An acidic, helical surface poses an awkward problem for a binder: its carboxylates are comfortable in water, and covering them costs energy unless they receive suitable polar partners. The target here, a carrier domain-containing protein from Heliomicrobium, presented such a surface to a nanobody. All structures and binding effects below were predicted rather than measured, and they may be mistaken.

Target sequence: MQVERDRIVALIMDVLADVVEDEALPEGFPPKTDWNEQIKIFGRDGLLDSVGLVTLIVDVEQQVEEQTGRSIVLADERAMSQKQSPFQTIGTLADYVMTLF

Starting nanobody: QVQLVESGGGVVQTGDSLMLSCTVSGHSVSEYSYGWFRQTPRKQREFVAAITRVRDVPIYGNSVKGRFTVSRDNAKNMVYLRMNSLKPEDTAVYFCAVKDPESAPRRRADSYDYWGQGTQVTVSS

Co-folded model of the target and the binder:
Amino acid sequence: MQVERDRIVALIMDVLADVVEDEALPEGFPPKTDWNEQIKIFGRDGLLDSVGLVTLIVDVEQQVEEQTGRSIVLADERAMSQKQSPFQTIGTLADYVMTLF
Amino acid sequence: QVQLVESGGGVVQTGDSLMLSCTVSGHSVSEYSYGWFRQTPRKQREFVAAITRVRDVPIYGNSVKGRFTVSRDNAKNMVYLRMNSLKPEDTAVYFCAVKDPESAPRRRADSYDYWGQGTQVTVSS
């Protein structure tokens, strides 16, 4: 099965918005209508703390399986050993997901 | 022509437990994702819990985490919400709802396609 990167970017963006549905965005953070793949998820100026990141990871893994039938693991030793964290932005996470297909 | 019918509501005391059931007809419950929402007269519907099609992964709203449990029985075409340690703030009409599992949002009411008519839960002091 072929999975397009643009679909994964959209999936991650939708899941991120859902995870923070009931929260006010930090001051100066782009409104959800302006989000793109450069949006910072975790780390300096990132939207999520560690609890929010775990929630996002689980939800993305589940949604990828729902949409593609593929079971992926994002919170493992390989992801944690990356020189740059795959969890920095929507784009870096999408790139990492694409390597798992 | 899917229909969702909630049952199990009632009047209980603070600290009690209650189990809500959602009877699903018109399609196989195993093919979809389900959520529970609640409504008071002054607020928009609040997300309570959801359960995914794949692997039955539960998702909870912050106000009920640790106290409520969502589950599903595919053979009986039923979805359940067990509510423990009930508080007066849990008083609401509770709705079950169904969504396309390929739709990513799980906590937003507008991502759910069909809704039951609701069952009242009232928690007295």

Numbering is sequential along each chain, not by an antibody scheme. At the start, the binder's CDR2 loop lay against target Q62, E65 and E66, while CDR3 reached target residues including D18, D59 and Q63. Each round made substitutions in the parent sequence, the best binder up to that point, and was compared with it.

## Round 1

Changing R to Y at both position 53 and position 107 was expected to reduce affinity greatly. Binder R53 in CDR2 had formed a salt bridge with target E66, and R107 in CDR3 had paired with target D18 and D59. The variant could not be placed reliably. Tyrosine cannot supply those charges, a likely cause, though neither substitution could be blamed alone.

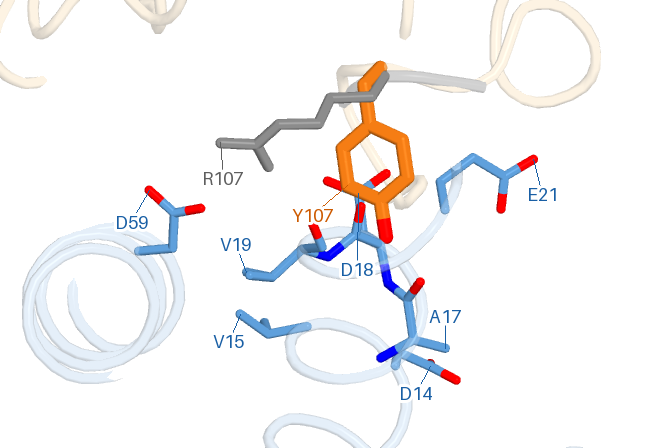
R to Y at position 107 near target D18 and D59, overlaid on the parent's pose, with the old side chain gray, the new one orange and target residues blue. These views use one predicted model apiece and draw its polar contacts as dashes; the description keeps to bonds found in a majority of the models.

## Round 2

P to Y at position 105, with R to K at position 107, gave a much poorer predicted binder. The CDR3 proline had only grazed target D18, and no dependable complex emerged afterwards. Lysine preserved the charge, so the loss may have reflected arginine's broader hydrogen bonding, proline's rigidity or tyrosine's bulk.

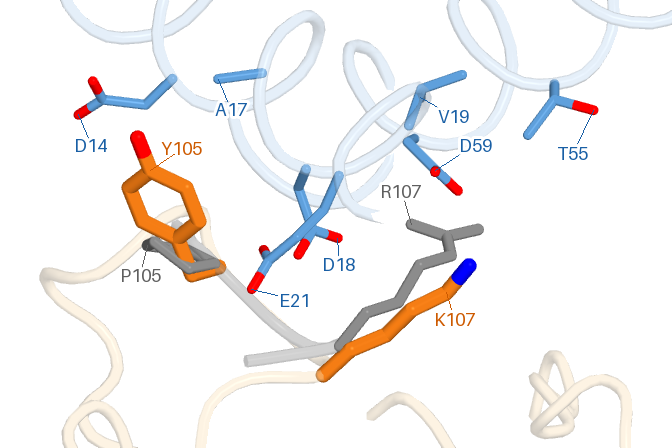
P to Y at position 105 and R to K at position 107, near target D18, E21 and D59.

## Round 3

Substituting T to V at position 52 and R to F at position 106 was predicted to be severely damaging. Binder T52 was peripheral, but R106 had a salt bridge to target D59 and a hydrogen bond to target Q63. Phenylalanine's ring can make neither, which may explain why no convincing binding mode remained.

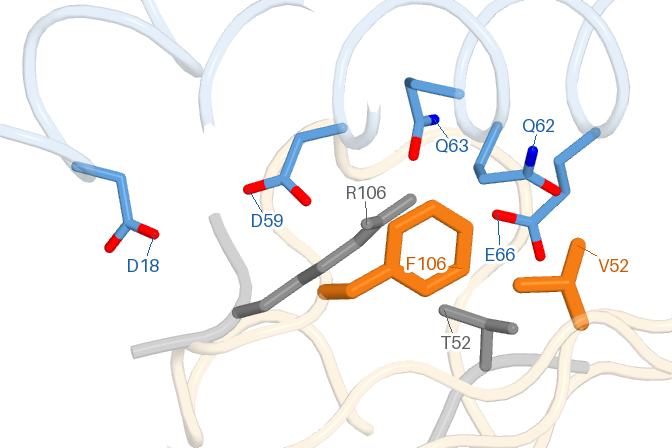
T to V at position 52 and R to F at position 106, near target D59, Q62 and Q63.

## Round 4

With V to Y at position 54 and E to Y at position 102, the nanobody was far less likely to bind, by the model. Its valine had rested against target E65 and E66, and its glutamate had paired with target R7. The new placement was uncertain, leaving crowding and the missing charge as possible causes.

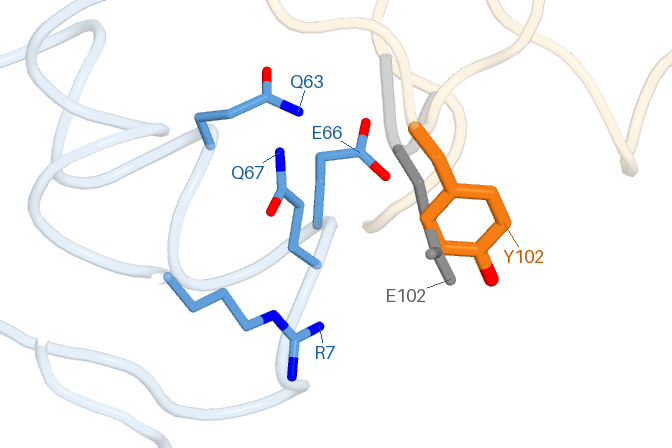
E to Y at position 102, near target R7, Q63 and Q67.

## Round 5

V to Y at position 57 was expected to enhance affinity. This CDR2 valine had contacted target Q62; tyrosine kept that contact and also reached target V58. The larger ring probably helped by covering an exposed hydrophobic spot on the helix. The variant became the parent sequence.

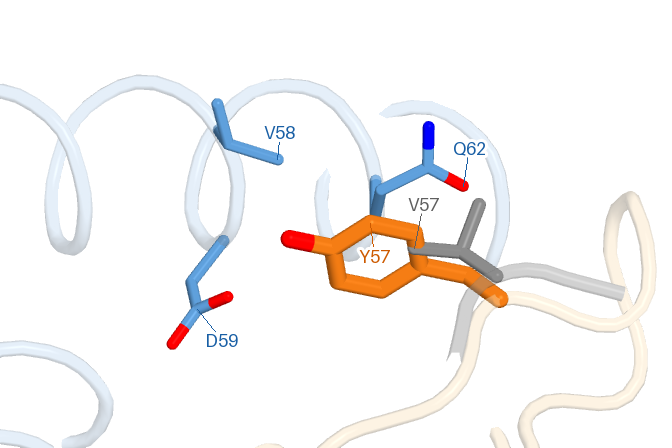
V to Y at position 57, near target V58, D59 and Q62.

## Round 6

Combining R to N at position 55 with R to Y at position 106 produced a far poorer predicted binder. The arginines had formed salt bridges with target E65 and D59, respectively. No reliable complex was found, plausibly because CDR2 and CDR3 each lost a charged anchor.

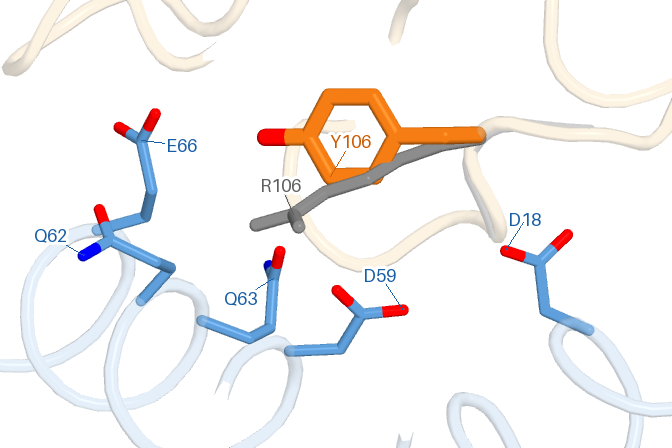
R to Y at position 106, overlaid on the parent's pose near target D59 and Q63.

## Round 7

T to I at position 52 and P to G at position 105 were together predicted to be very damaging. Both sites stayed marginal to the interface. Elsewhere, binder R53, V54 and E102 lost backbone hydrogen bonds to the target, although CDR3 gained other contacts. The harm may have been indirect, through altered loop shape or flexibility.

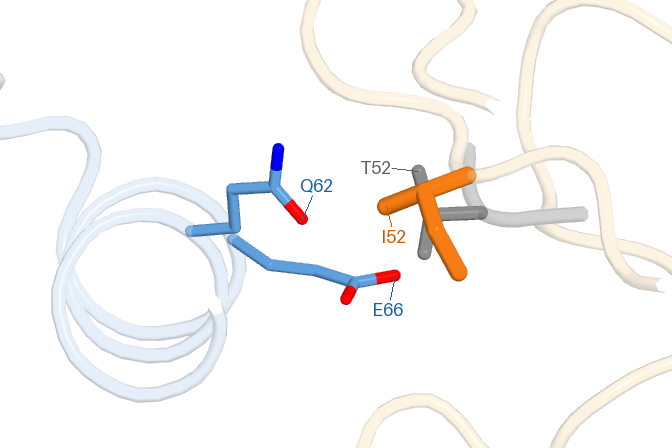
T to I at position 52, near target Q62 and E66.

## Round 8

A large reduction in affinity was expected from S to W at position 33 with R to S at position 53. Binder S33 in CDR1 had merely brushed target E66, whereas R53 had held it through hydrogen bonds and a salt bridge. The variant had no trustworthy placement; lost charge and added bulk were both plausible reasons.

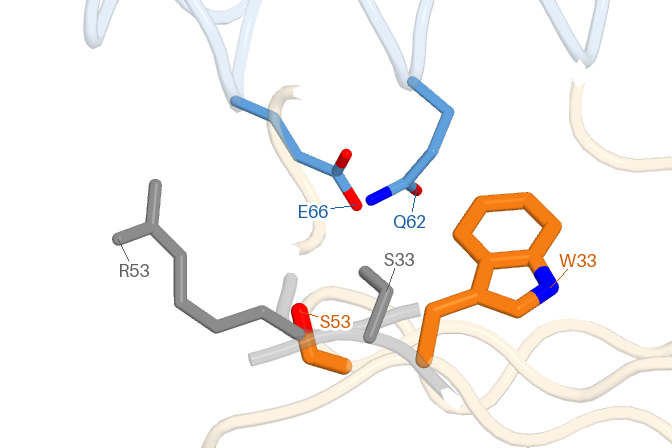
S to W at position 33 and R to S at position 53, near target Q62 and E66.

## Round 9

R to Y at position 53, paired with R to K at position 108, made binding much less likely, by the model. Binder R108 had leaned on target E21. The resulting interface could not be defined, and removing the salt bridge to target E66 seemed the more drastic change, although it was not isolated.

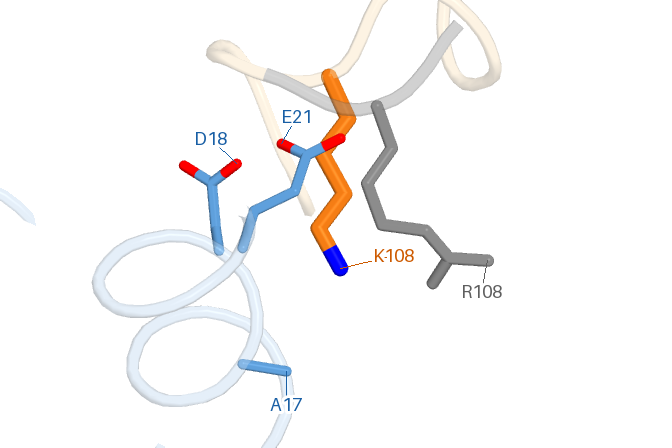
R to K at position 108, near target A17, D18 and E21.

## Round 10

The variant carrying S to R at position 33 and Y to K at position 57 was a much poorer predicted binder. It gave up the ring that covered target V58 and Q62, and found no clear docking position. Extra positive charge was apparently not enough, even against this acidic surface.

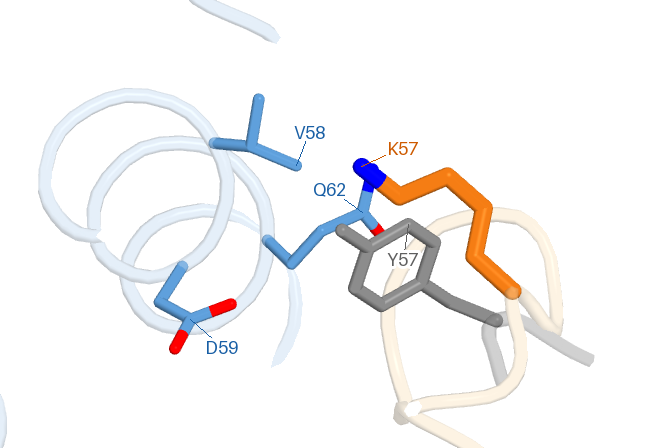
Y to K at position 57, overlaid on the parent's pose near target V58 and Q62.

## Round 11

R to H at position 53 plus R to N at position 107 was expected to reduce affinity sharply. The arginines had paired with target E66, D18 and D59. Both replacements are shorter and largely uncharged, which probably explains the absence of a credible complex.

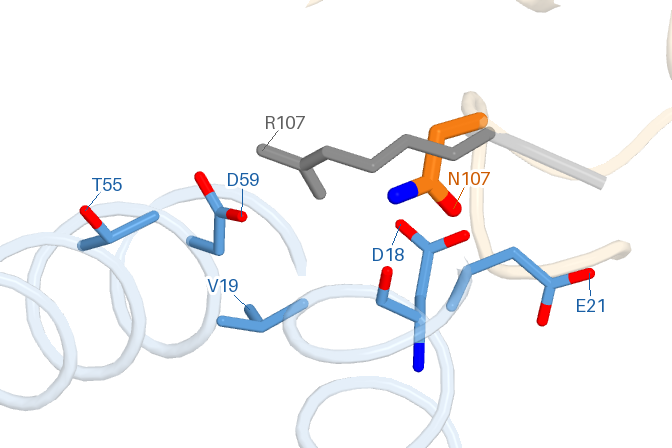
R to N at position 107, overlaid on the parent's pose near target D18 and D59.

## Round 12

V to T at position 54 and P to R at position 105 yielded a better predicted binder. The nanobody shifted, and its T54 hydrogen bonded to target Q62 in place of valine's contacts with target E65 and E66. Where proline had hardly reached the target, R105 lay along target D14, A17 and D18 and formed salt bridges with D18 and E21.

Binder S33 and R53 also gained hydrogen bonds to target Q62, while R53 lost those to target E66 and R55 lost its bridge to target E65. Both new side chains seemed suited to their polar surroundings, so credit could not be divided. Both entered the parent sequence.

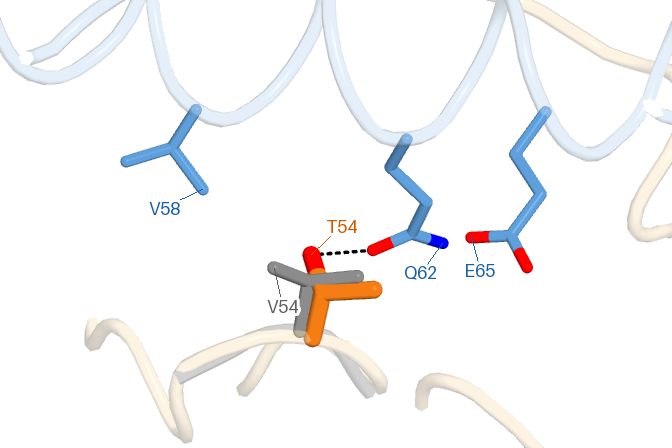
V to T at position 54 near target V58, Q62 and E65, with the old binder overlaid on the new pose.

## Round 13

After I to H at position 59 and D to N at position 100, the nanobody was more likely to bind, by the model. In CDR2, histidine retained isoleucine's packing against target T55 and added a hydrogen bond to target D59, although a few contacts elsewhere lapsed. Binder position 100 had no stable target contact before or after, but removing its negative charge may have eased repulsion. Both substitutions were carried forward.

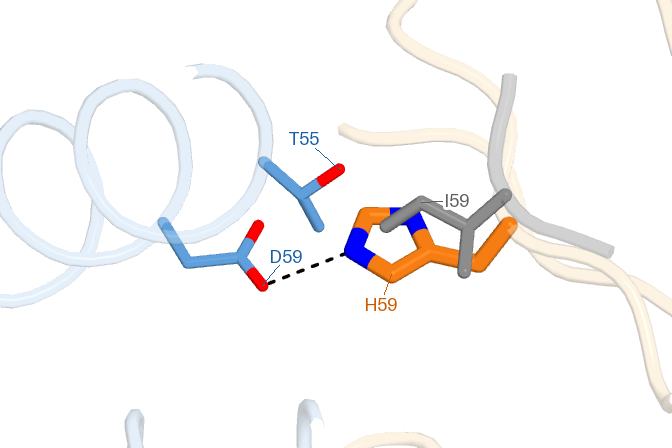
I to H at position 59, near target T55 and D59.

## Round 14

Y to H at position 57 with R to L at position 105 was predicted to be highly damaging. Histidine kept tyrosine's hydrogen bond to target T55 and its packing against target T55 and V58, but no longer reached target V54. Leucine still touched target D14 and D18, without the salt bridges to D18 and E21. Reduced hydrophobic coverage and lost charge pairing could both have contributed.

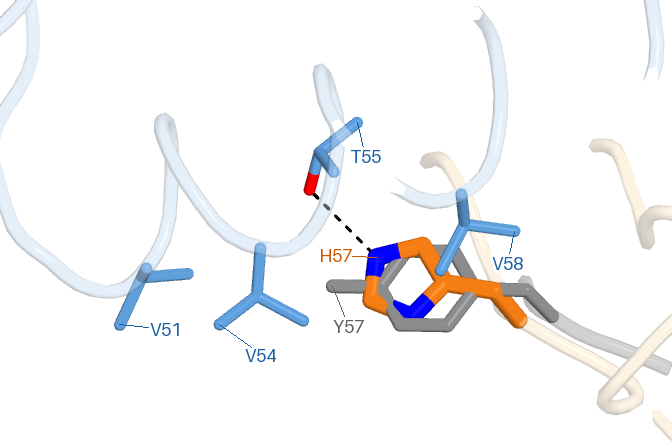
Y to H at position 57, near target V54, T55 and V58.

## Round 15

On its own, R to T at position 106 was expected to reduce affinity. The backbone hydrogen bond to target D18 survived, but the packing and salt bridge with target D59 disappeared, and CDR2 contacts rearranged. This isolated substitution suggested that the long, charged side chain contributed something the backbone could not.

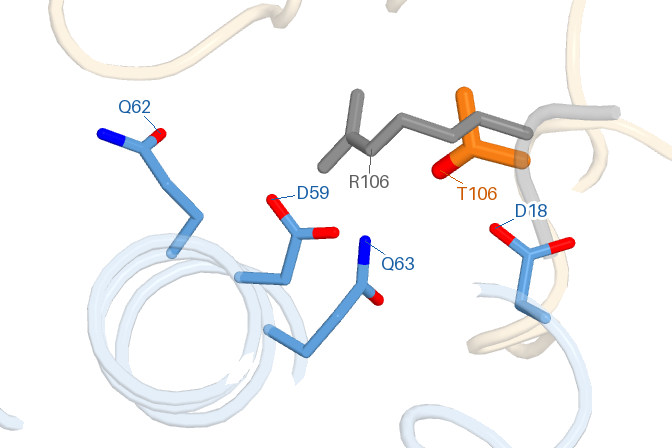
R to T at position 106, near target D18, D59 and Q63.

## Round 16

Introducing T to I at position 52 and R to Y at position 108 gave a far poorer predicted binder. Neither site made more than glancing contact, before or after, so local interactions explained little. The nanobody moved, however: despite some new contacts, its S33 and R53 lost hydrogen bonds to target Q62, and R53 lost its bridge to target E65.

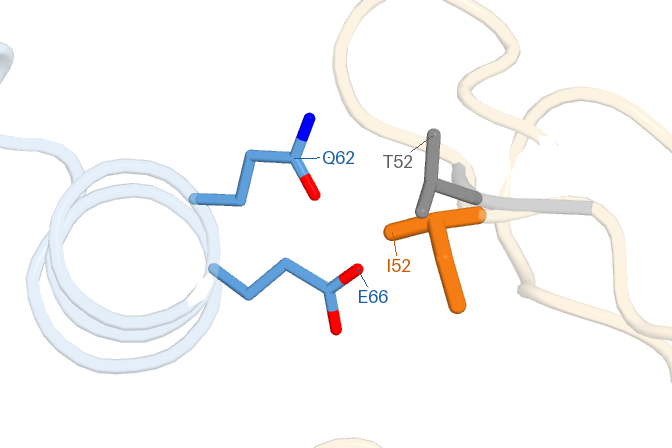
T to I at position 52 near target Q62 and E66, with the old binder overlaid on the new pose.

## Round 17

T to S at position 54 and R to T at position 107 left the nanobody less likely to bind, by the model. Serine hydrogen bonded to target E65 instead of Q62. Binder T107 held on to target D18 but lacked arginine's packing against target E21 and salt bridge with target D22, probably because it was too short. Either change could have mattered.

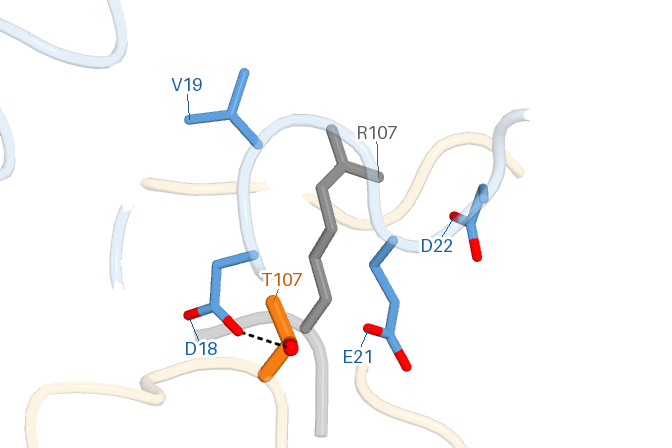
R to T at position 107, near target D18, E21 and D22.

## Round 18

Severe damage was predicted for R to T at position 53 with R to N at position 105. Binder R53 had bridged to target E65 and E66, and R105 to target D18 and E21. No reliable arrangement remained, consistent with losing charge partners for both acidic patches at once.

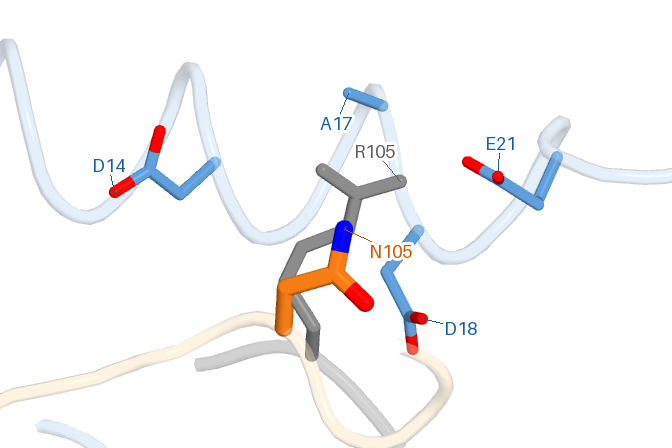
R to N at position 105, near target D14, D18 and E21.

## Round 19

Y to H at position 57 alongside P to H at position 101 was expected to reduce affinity substantially. Binder H57 touched only target V58, giving up target V54 and T55. Binder H101 made no lasting contact, whereas proline had packed against target E66 and hydrogen bonded through its backbone to target Q63. Both loops probably lost support, and the parent sequence was retained.

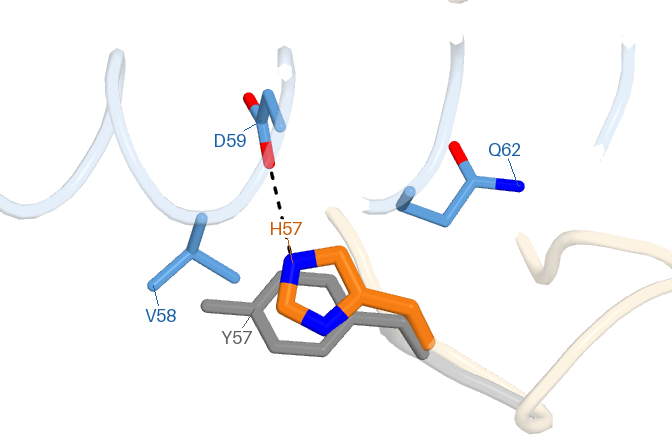
Y to H at position 57 near target V58, D59 and Q62, with the old binder overlaid on the new pose.

## What the predictions favored

The best design came from round 13 and was a far better predicted binder than the start, with a confidently modelled interface. It carried V to T at position 54, V to Y at position 57, I to H at position 59, D to N at position 100 and P to R at position 105.

Final nanobody: QVQLVESGGGVVQTGDSLMLSCTVSGHSVSEYSYGWFRQTPRKQREFVAAITRTRDYPHYGNSVKGRFTVSRDNAKNMVYLRMNSLKPEDTAVYFCAVKNPESARRRRADSYDYWGQGTQVTVSS

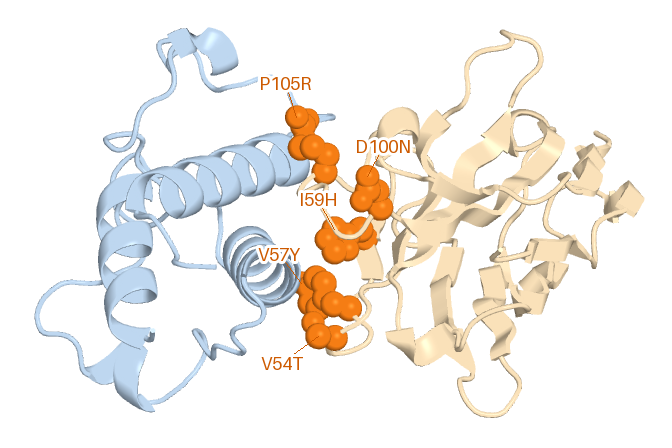
The final complex, with the target pale blue, the binder pale orange and side chains that differ from the start as orange spheres.

The predictions favored long, positive side chains placed directly opposite the target's carboxylates. In CDR3, binder R105 paired with target D18 and E21, R106 with target D59, and R107 with target D22. In CDR2, binder R53 paired with target E65 and E66, and R55 with target E61. They also favored a large aromatic residue at binder position 57, covering target V54, T55 and V58. Polar groups completed the fit: binder S33 and T54 hydrogen bonded to target Q62, binder H59 to target D59, and the CDR3 backbone to target D18, Q63 and Q67.

The predictions argued against replacing the interface arginines, giving up the tyrosine at position 57, or adding bulk or hydrophobicity at binder positions 33 and 52. Because most substitutions came in pairs, these preferences were firmest for the two tested alone: tyrosine at position 57 and arginine at position 106.